# Designing a minibinder for a Flammeovirga TerB family protein

A tryptophan, flanked along its helix by charged and aliphatic side chains, is the most distinctive residue of this site on a TerB family tellurite resistance protein from Flammeovirga. Every structure and binding effect described here is computed, not measured.

Target sequence: MLFEKNEKKAVVKVVNDMMLSDGVIDVQEVVYLSLLKKKFKFDDKFIEESKKLTTSDSVSILKGMPDQKKEWVMKILFEMANVDNDFDANEKILLENIRVLIDYKG

Starting binder, 84 residues: SSEEDEEEFAEDYLEFLMDGVEVIEELLGKIEPKGLLKFIKSLKKILKSMKKSYEFSEHDQKKYKEAVKELDDIEEEIEKELEQ

Computed backbone of the complex, before any changes:
Amino acid sequence: MLFEKNEKKAVVKVVNDMMLSDGVIDVQEVVYLSLLKKKFKFDDKFIEESKKLTTSDSVSILKGMPDQKKEWVMKILFEMANVDNDFDANEKILLENIRVLIDYKG
Amino acid sequence: SSEEDEEEFAEDYLEFLMDGVEVIEELLGKIEPKGLLKFIKSLKKILKSMKKSYEFSEHDQKKYKEAVKELDDIEEEIEKELEQ
């Protein structure tokens, strides 16, 4: 599955927003960002470019993706938030909001 | 949403998660070891769940076994560090 450059930026933006949502960056979030670096083959400059996207821009890009790519993104975000089944209520709300905003049904 | 699409998704996600072993090794000694230990345990659970849900090829079965062995070794190393 090959992501377009703008899709990669949107994914990185949303992952970074998830990391900051509770005001605490934990180890799991750092690990998933590192995994994305290997998968998308990007560096810290790409992360800074991705932060320049607005949330609205990122959601619009993700919404335009095929369902298979949307599922991939939602699975990563879910796994980031759900370490040892210790799922924060704020993260549950954020995930559901993202799912609805990008029009993912699955 | 065909069977081919589901197999493609599973292979892509498995490949993504398999890079997790290398990432864990790169972060060892650089990040909080208790948090890394939690991730290692979570990654093993996810990989095991995928193995049950998808029929792994012979190649993916071999990669899975190697990954779990490496994760077990790293986990043991971290647990010894946390006990001392």

That tryptophan is the target's Trp72. Binder helix 1 lays Phe9, Tyr13 and Phe16 against it, then continues past the target's Lys38 and Val31. Binder helix 2 reaches the target's Tyr32 and Glu79. Each trial modifies the incumbent, the best design so far, and is compared with it.

## Trial 1: Phe9→Asn, Tyr13→Ile, Val23→Asp

These helix 1 substitutions are predicted to impair binding. Originally, Phe9 and Tyr13 cover the target's Trp72 and Lys75, while Val23 meets its Val31 and Leu35. The variant cannot be placed confidently. Stripping away rings and putting a charge near hydrophobic surface could each contribute.

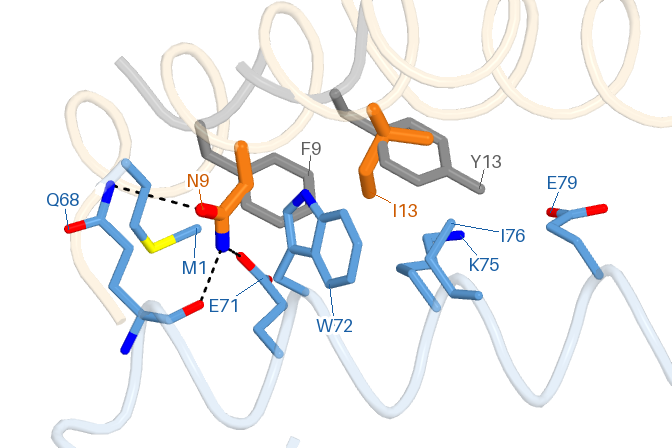
Phe9→Asn and Tyr13→Ile near target Trp72 and Lys75, with old side chains gray, new ones orange and target residues blue. Throughout, dashed lines are the polar contacts of just the one model drawn; the description keeps to bonds found in a majority of the models.

## Trial 2: Asp12→Glu

In the Asp12→Glu variant, predicted recognition of the target is poorer. Asp12, in helix 1, hydrogen-bonds to the backbone of the target's Met1. Glutamate keeps the charge but reaches farther, which may spoil the fit; no reliable pose is available to check.

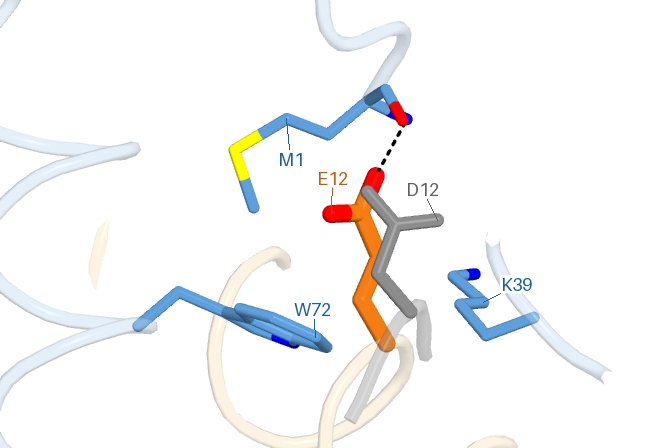
Asp12→Glu near target Met1, Lys39 and Trp72.

## Trial 3: Asp12→Gln, Tyr13→Arg, Ile31→Gly

With these substitutions, the binder is expected to bind far less tightly. They replace the residues touching the target's Met1, Trp72 and, from the binder's loop, Val27 and Val30. The new arrangement is uncertain, and the blame cannot be divided.

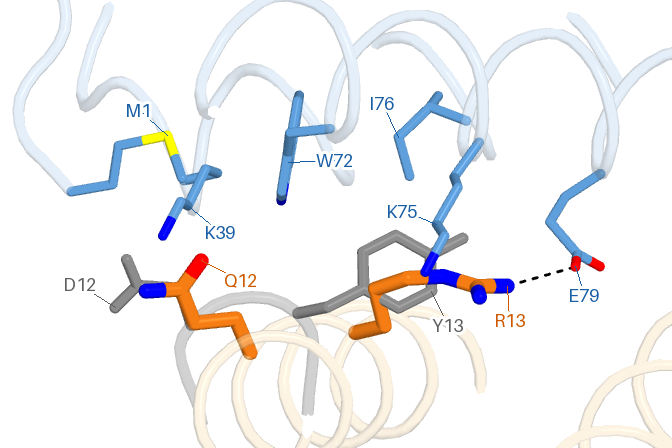
Asp12→Gln and Tyr13→Arg near target Met1, Trp72 and Lys75.

## Trial 4: Phe9→Tyr

Bearing Phe9→Tyr, the binder is predicted to bind less strongly. The ring still rests on the target's Gln68, Glu71, Trp72 and Lys75, and adds a hydrogen bond to Lys75. The contacts don't explain the loss.

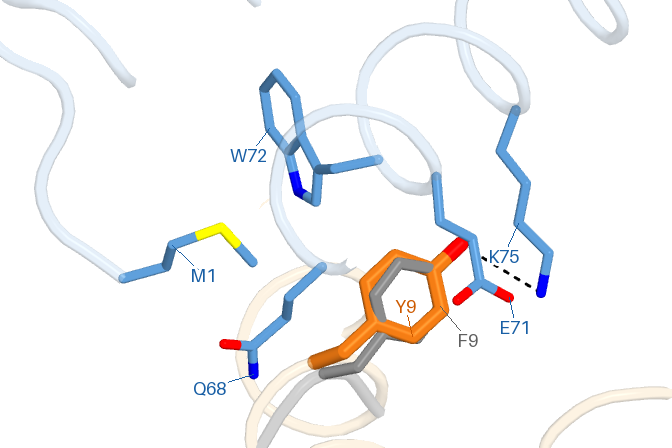
Phe9→Tyr among target Gln68, Glu71, Trp72 and Lys75.

## Trial 5: Lys45→Arg

Lys45→Arg is a much stronger predicted binder and becomes the incumbent. Lys45, in helix 2, has no lasting target contact. Arginine hydrogen-bonds to the backbone of the target's Asn82 and leans on Asn85, while binder Gly35 gains a backbone hydrogen bond to target Gln28. The guanidinium group probably suits the exposed carbonyls here, outweighing some packing lost elsewhere.

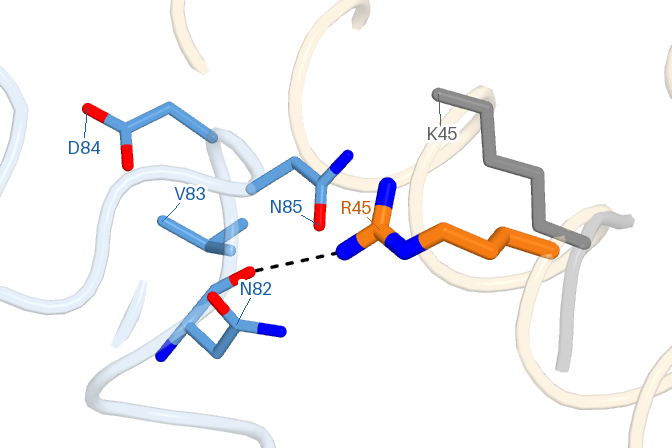
Lys45→Arg beside target Asn82, Val83, Asp84 and Asn85.

## Trial 6: Ser42→His

Changing helix 2's Ser42 to histidine impairs predicted binding. Serine touches the target's Val83; histidine also reaches Glu79 and hydrogen-bonds to Tyr32. However, binder Arg45 and Gly35 lose their new contacts, suggesting that the ring nudges the helix out of place.

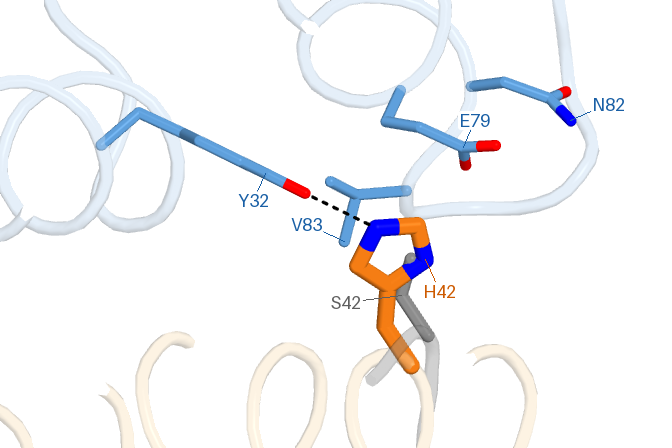
Ser42→His near target Tyr32, Glu79 and Val83.

## Trial 7: Ile46→His

Predicted recognition is much poorer in the Ile46→His variant. Either side chain sits against the target's Glu79 from helix 2, but binder Gly35 loses its bond to target Gln28. Histidine may supply too little nonpolar surface, though the contacts hardly account for so large a drop.

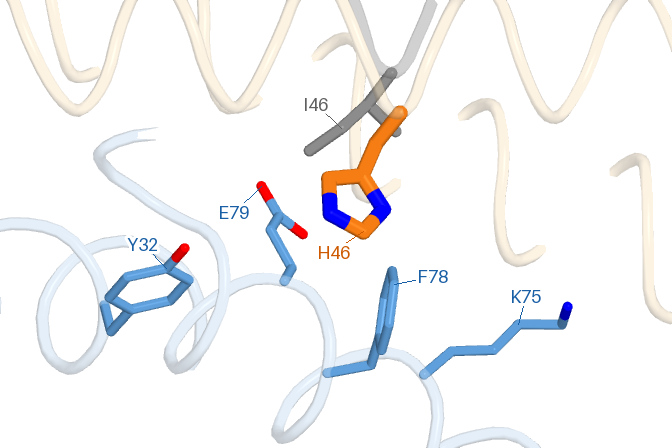
Ile46→His near target Tyr32, Phe78 and Glu79.

## Trial 8: Ile46→Tyr

With Ile46→Tyr, the binder is expected to bind more tightly, and the substitution is carried forward. Tyrosine keeps the packing on the target's Glu79 and adds hydrogen bonds to the backbone of Glu79 and Asn82. Binder Tyr13 also gains contact with target Ile76 and a hydrogen bond to Glu79. A large ring with a polar tip seems to suit this partly polar surface.

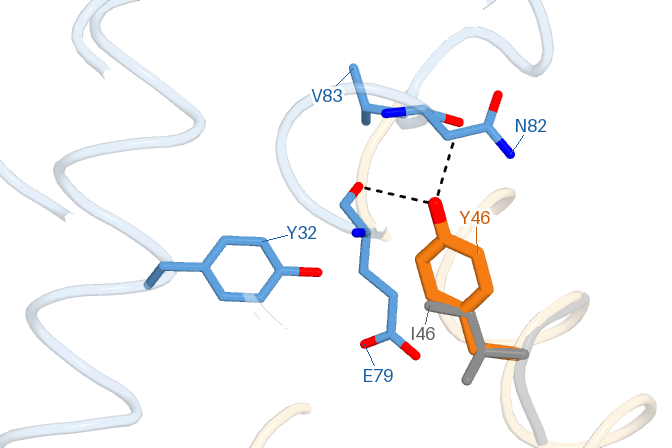
Ile46→Tyr beside target Tyr32, Glu79 and Asn82.

## Trial 9: Tyr13→Met

Bearing Tyr13→Met, the binder has much weaker predicted binding. Methionine retains the target's Trp72 and Ile76 but gives up Lys75 and Glu79. Binder Tyr46 and Gly35 lose their hydrogen bonds too. In this background, Tyr13 may be bracing the interface by spanning Trp72 to Glu79.

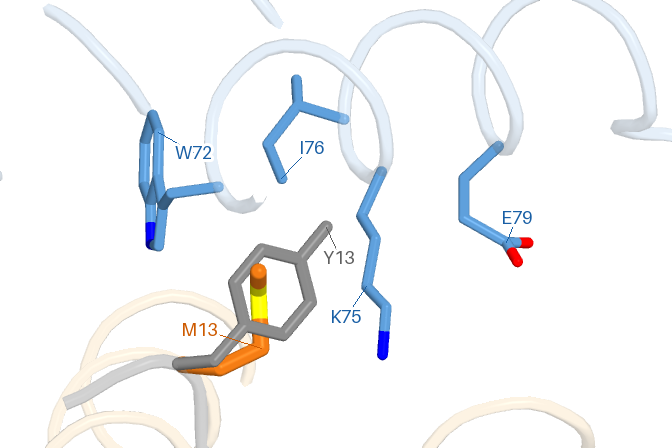
Tyr13→Met against target Trp72, Lys75, Ile76 and Glu79.

## Trial 10: Phe9→Leu

Phe9→Leu is a far weaker predicted binder. Leucine keeps the target's Glu71 and Trp72 but no longer reaches Met1 or Lys75, and binder Tyr13 slips off Trp72. Given that tyrosine also loses here, the position appears to prefer a broad ring without a polar tip.

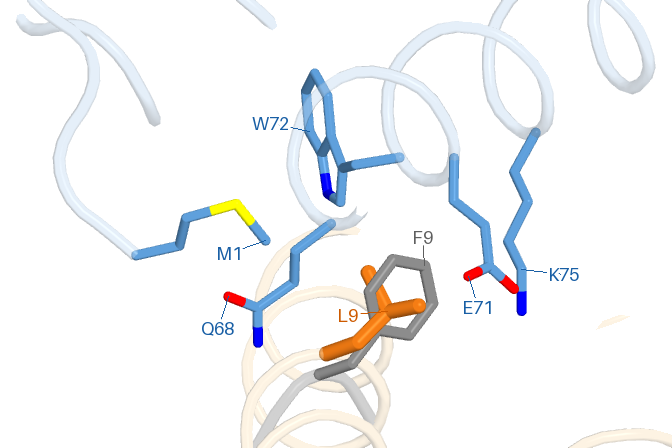
Phe9→Leu near target Met1, Glu71, Trp72 and Lys75.

## Trial 11: Leu27→Phe, Phe39→Leu, Tyr46→Leu

This combination brings a large predicted impairment. At the end of helix 1, Phe27 keeps the target's Val31 but drops Val30. In helix 2, Leu39 loses the target's Tyr32 and Leu35, while Leu46 exchanges hydrogen bonds for packing on Tyr32 and Lys75. Binder Phe9 also loses contacts. No substitution can be singled out.

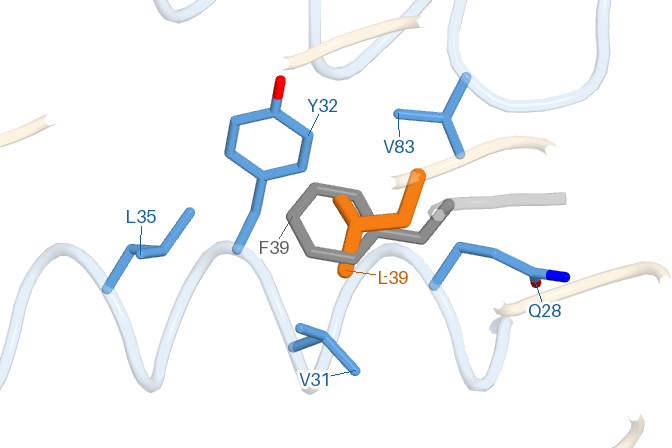
Phe39→Leu near target Val31, Tyr32 and Leu35.

## Trial 12: Asp5→Ala, Tyr13→Arg, Phe39→Leu

In this variant, predicted recognition is far poorer, and no convincing pose emerges. Asp5, in helix 1, contacts the target's Gln68 through a backbone hydrogen bond, which alanine could in principle keep. Removing the rings at 13 and 39 is the likelier cause, though that remains an inference.

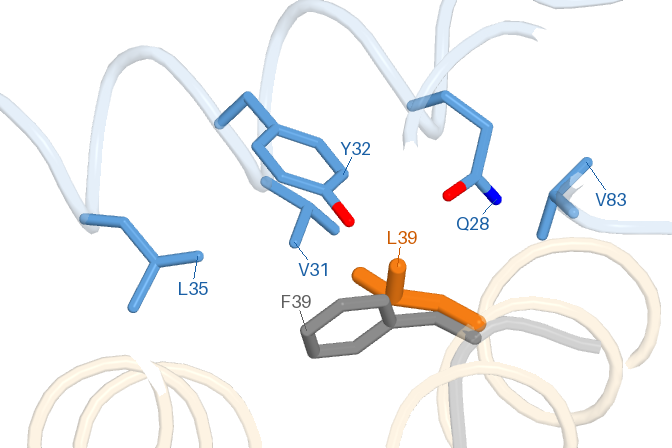
Phe39→Leu near target Val31, Tyr32 and Leu35, with the variant laid onto the earlier design's pose.

## Trial 13: Leu27→Phe, Tyr46→Leu, Gln61→Met

With this set, the binder is expected to bind much less tightly. Position 61, in helix 3, stays off the target. Phe27 trades the target's Val30 for Ser34, and Leu46 again gains packing but loses hydrogen bonds. Binder Phe9 pulls away from target Glu71 and Lys75, as in trial 11. That casts suspicion on the shared Phe27 and Leu46 without separating them.

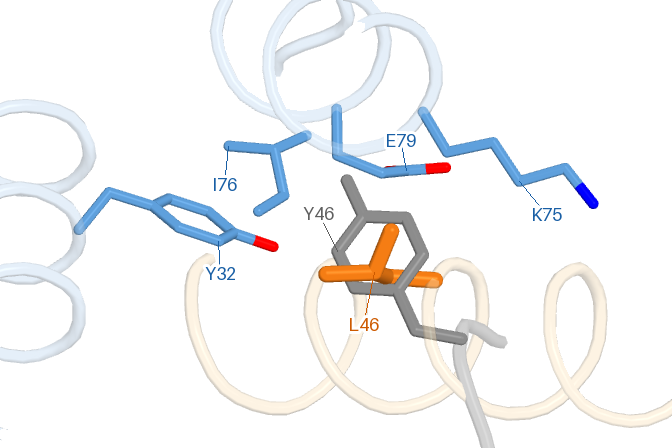
Tyr46→Leu near target Tyr32, Lys75 and Glu79, with the old binder laid onto the new pose.

## Trial 14: Tyr13→Met, Leu17→Tyr, Asp19→Glu

Bearing these helix 1 substitutions, the binder is predicted to bind more strongly, and all three enter the incumbent. Met13 again touches only the target's Trp72 and Ile76. Where Leu17 merely grazes the target's Glu79, Tyr17 lies against Tyr32, Ile76 and Glu79 and hydrogen-bonds to Tyr32. Glu19, like aspartate, rests on target Lys38. Binder Tyr46 loses its hydrogen bonds.

Met13 alone is costly in trial 9, so its context matters. Tyr17 plausibly takes over the surface that Tyr13 vacates, but its effect is not isolated from Glu19's.

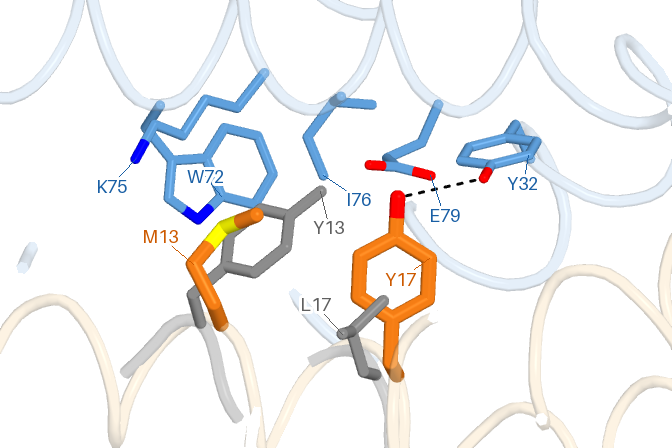
Tyr13→Met and Leu17→Tyr near target Tyr32, Trp72, Ile76 and Glu79.

## Trial 15: Asp73→Lys

Asp73→Lys is predicted to be about as effective a binder, so the incumbent stays. Neither side chain engages the target from helix 3, which probably explains why reversing the charge matters so little.

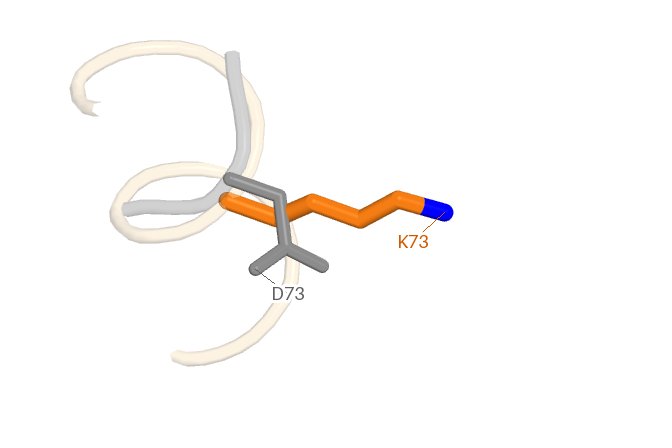
Asp73→Lys, with no target residue close enough to draw.

## Trial 16: Tyr46→Lys

Changing Tyr46 to lysine severely impairs predicted binding. Lysine still touches the target's Glu79, but forms no salt bridge. Binder Tyr17 loses target Tyr32 and Ile76 and hydrogen-bonds to Glu79 instead. Even without its own hydrogen bonds, the ring at 46 may help hold Tyr17 in position.

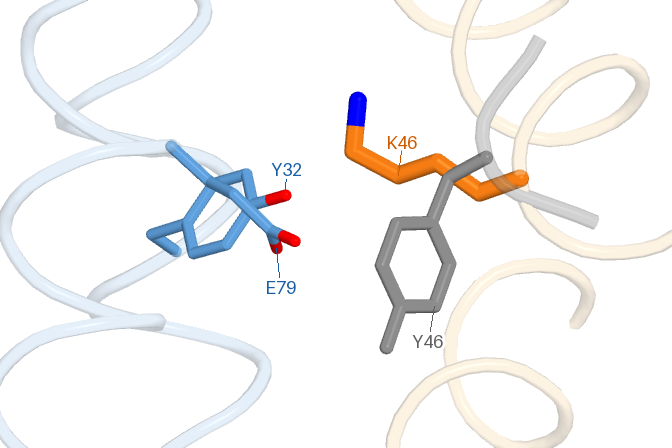
Tyr46→Lys near target Tyr32 and Glu79.

## Trial 17: Ser42→Leu

In the Ser42→Leu variant, predicted recognition is much poorer. Leucine loses serine's contact with the target's Val83, and binder Tyr17 separates from target Tyr32. Together with the histidine result, this suggests that position 42 has little room for bulk.

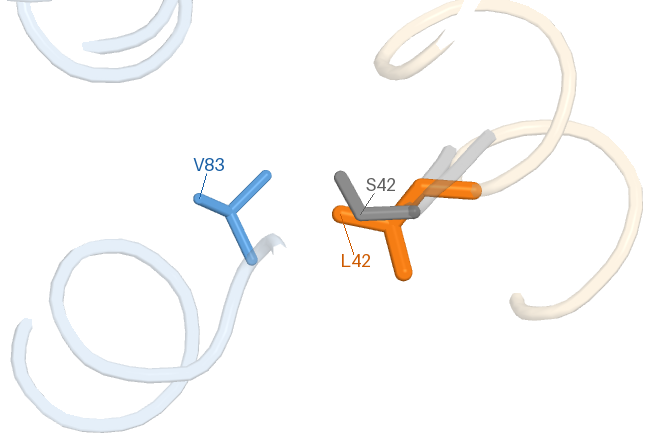
Ser42→Leu beside target Val83.

## What this target wants

The best design comes from trial 14 and carries Tyr13→Met, Leu17→Tyr, Asp19→Glu, Lys45→Arg and Ile46→Tyr. Its predicted binding is far better than the starting binder's, and its interface is modelled with confidence.

Final sequence: SSEEDEEEFAEDMLEFYMEGVEVIEELLGKIEPKGLLKFIKSLKRYLKSMKKSYEFSEHDQKKYKEAVKELDDIEEEIEKELEQ

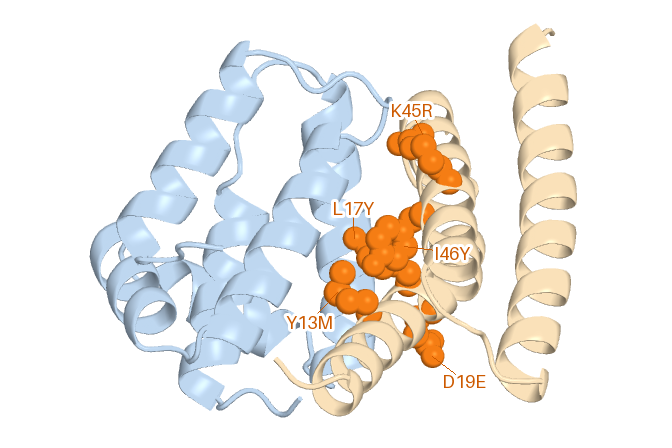
The final complex, with the target pale blue, the binder pale orange and the side chains that differ from the start as orange spheres.

On helix 1, the predictions favor phenylalanine at 9 against the target's Trp72, and aspartate at 12, which ends up bonding to target Lys39 and Trp72. They also favor a tyrosine reaching the target's Ile76 and Glu79, either from 13 or from 17 alongside Met13. On helix 2, they favor a small serine at 42, arginine at 45 for the backbone of target Asn82 and Val83, and tyrosine at 46.

Binder Phe16, Val23, Leu27 and Phe39 cover the hydrophobic stretch around the target's Val31, Tyr32 and Leu35, while binder Glu22 and Glu26 form salt bridges with target Lys38. None is tested alone, so the case for keeping them rests mainly on their modelled contacts.

The predictions argue against leucine or tyrosine at 9, a longer acid at 12, bulk at 42, histidine or lysine at 46, and removing Tyr13 without compensation. They also caution against chasing an extra hydrogen bond, since Tyr9 and His42 each add one and still weaken predicted binding.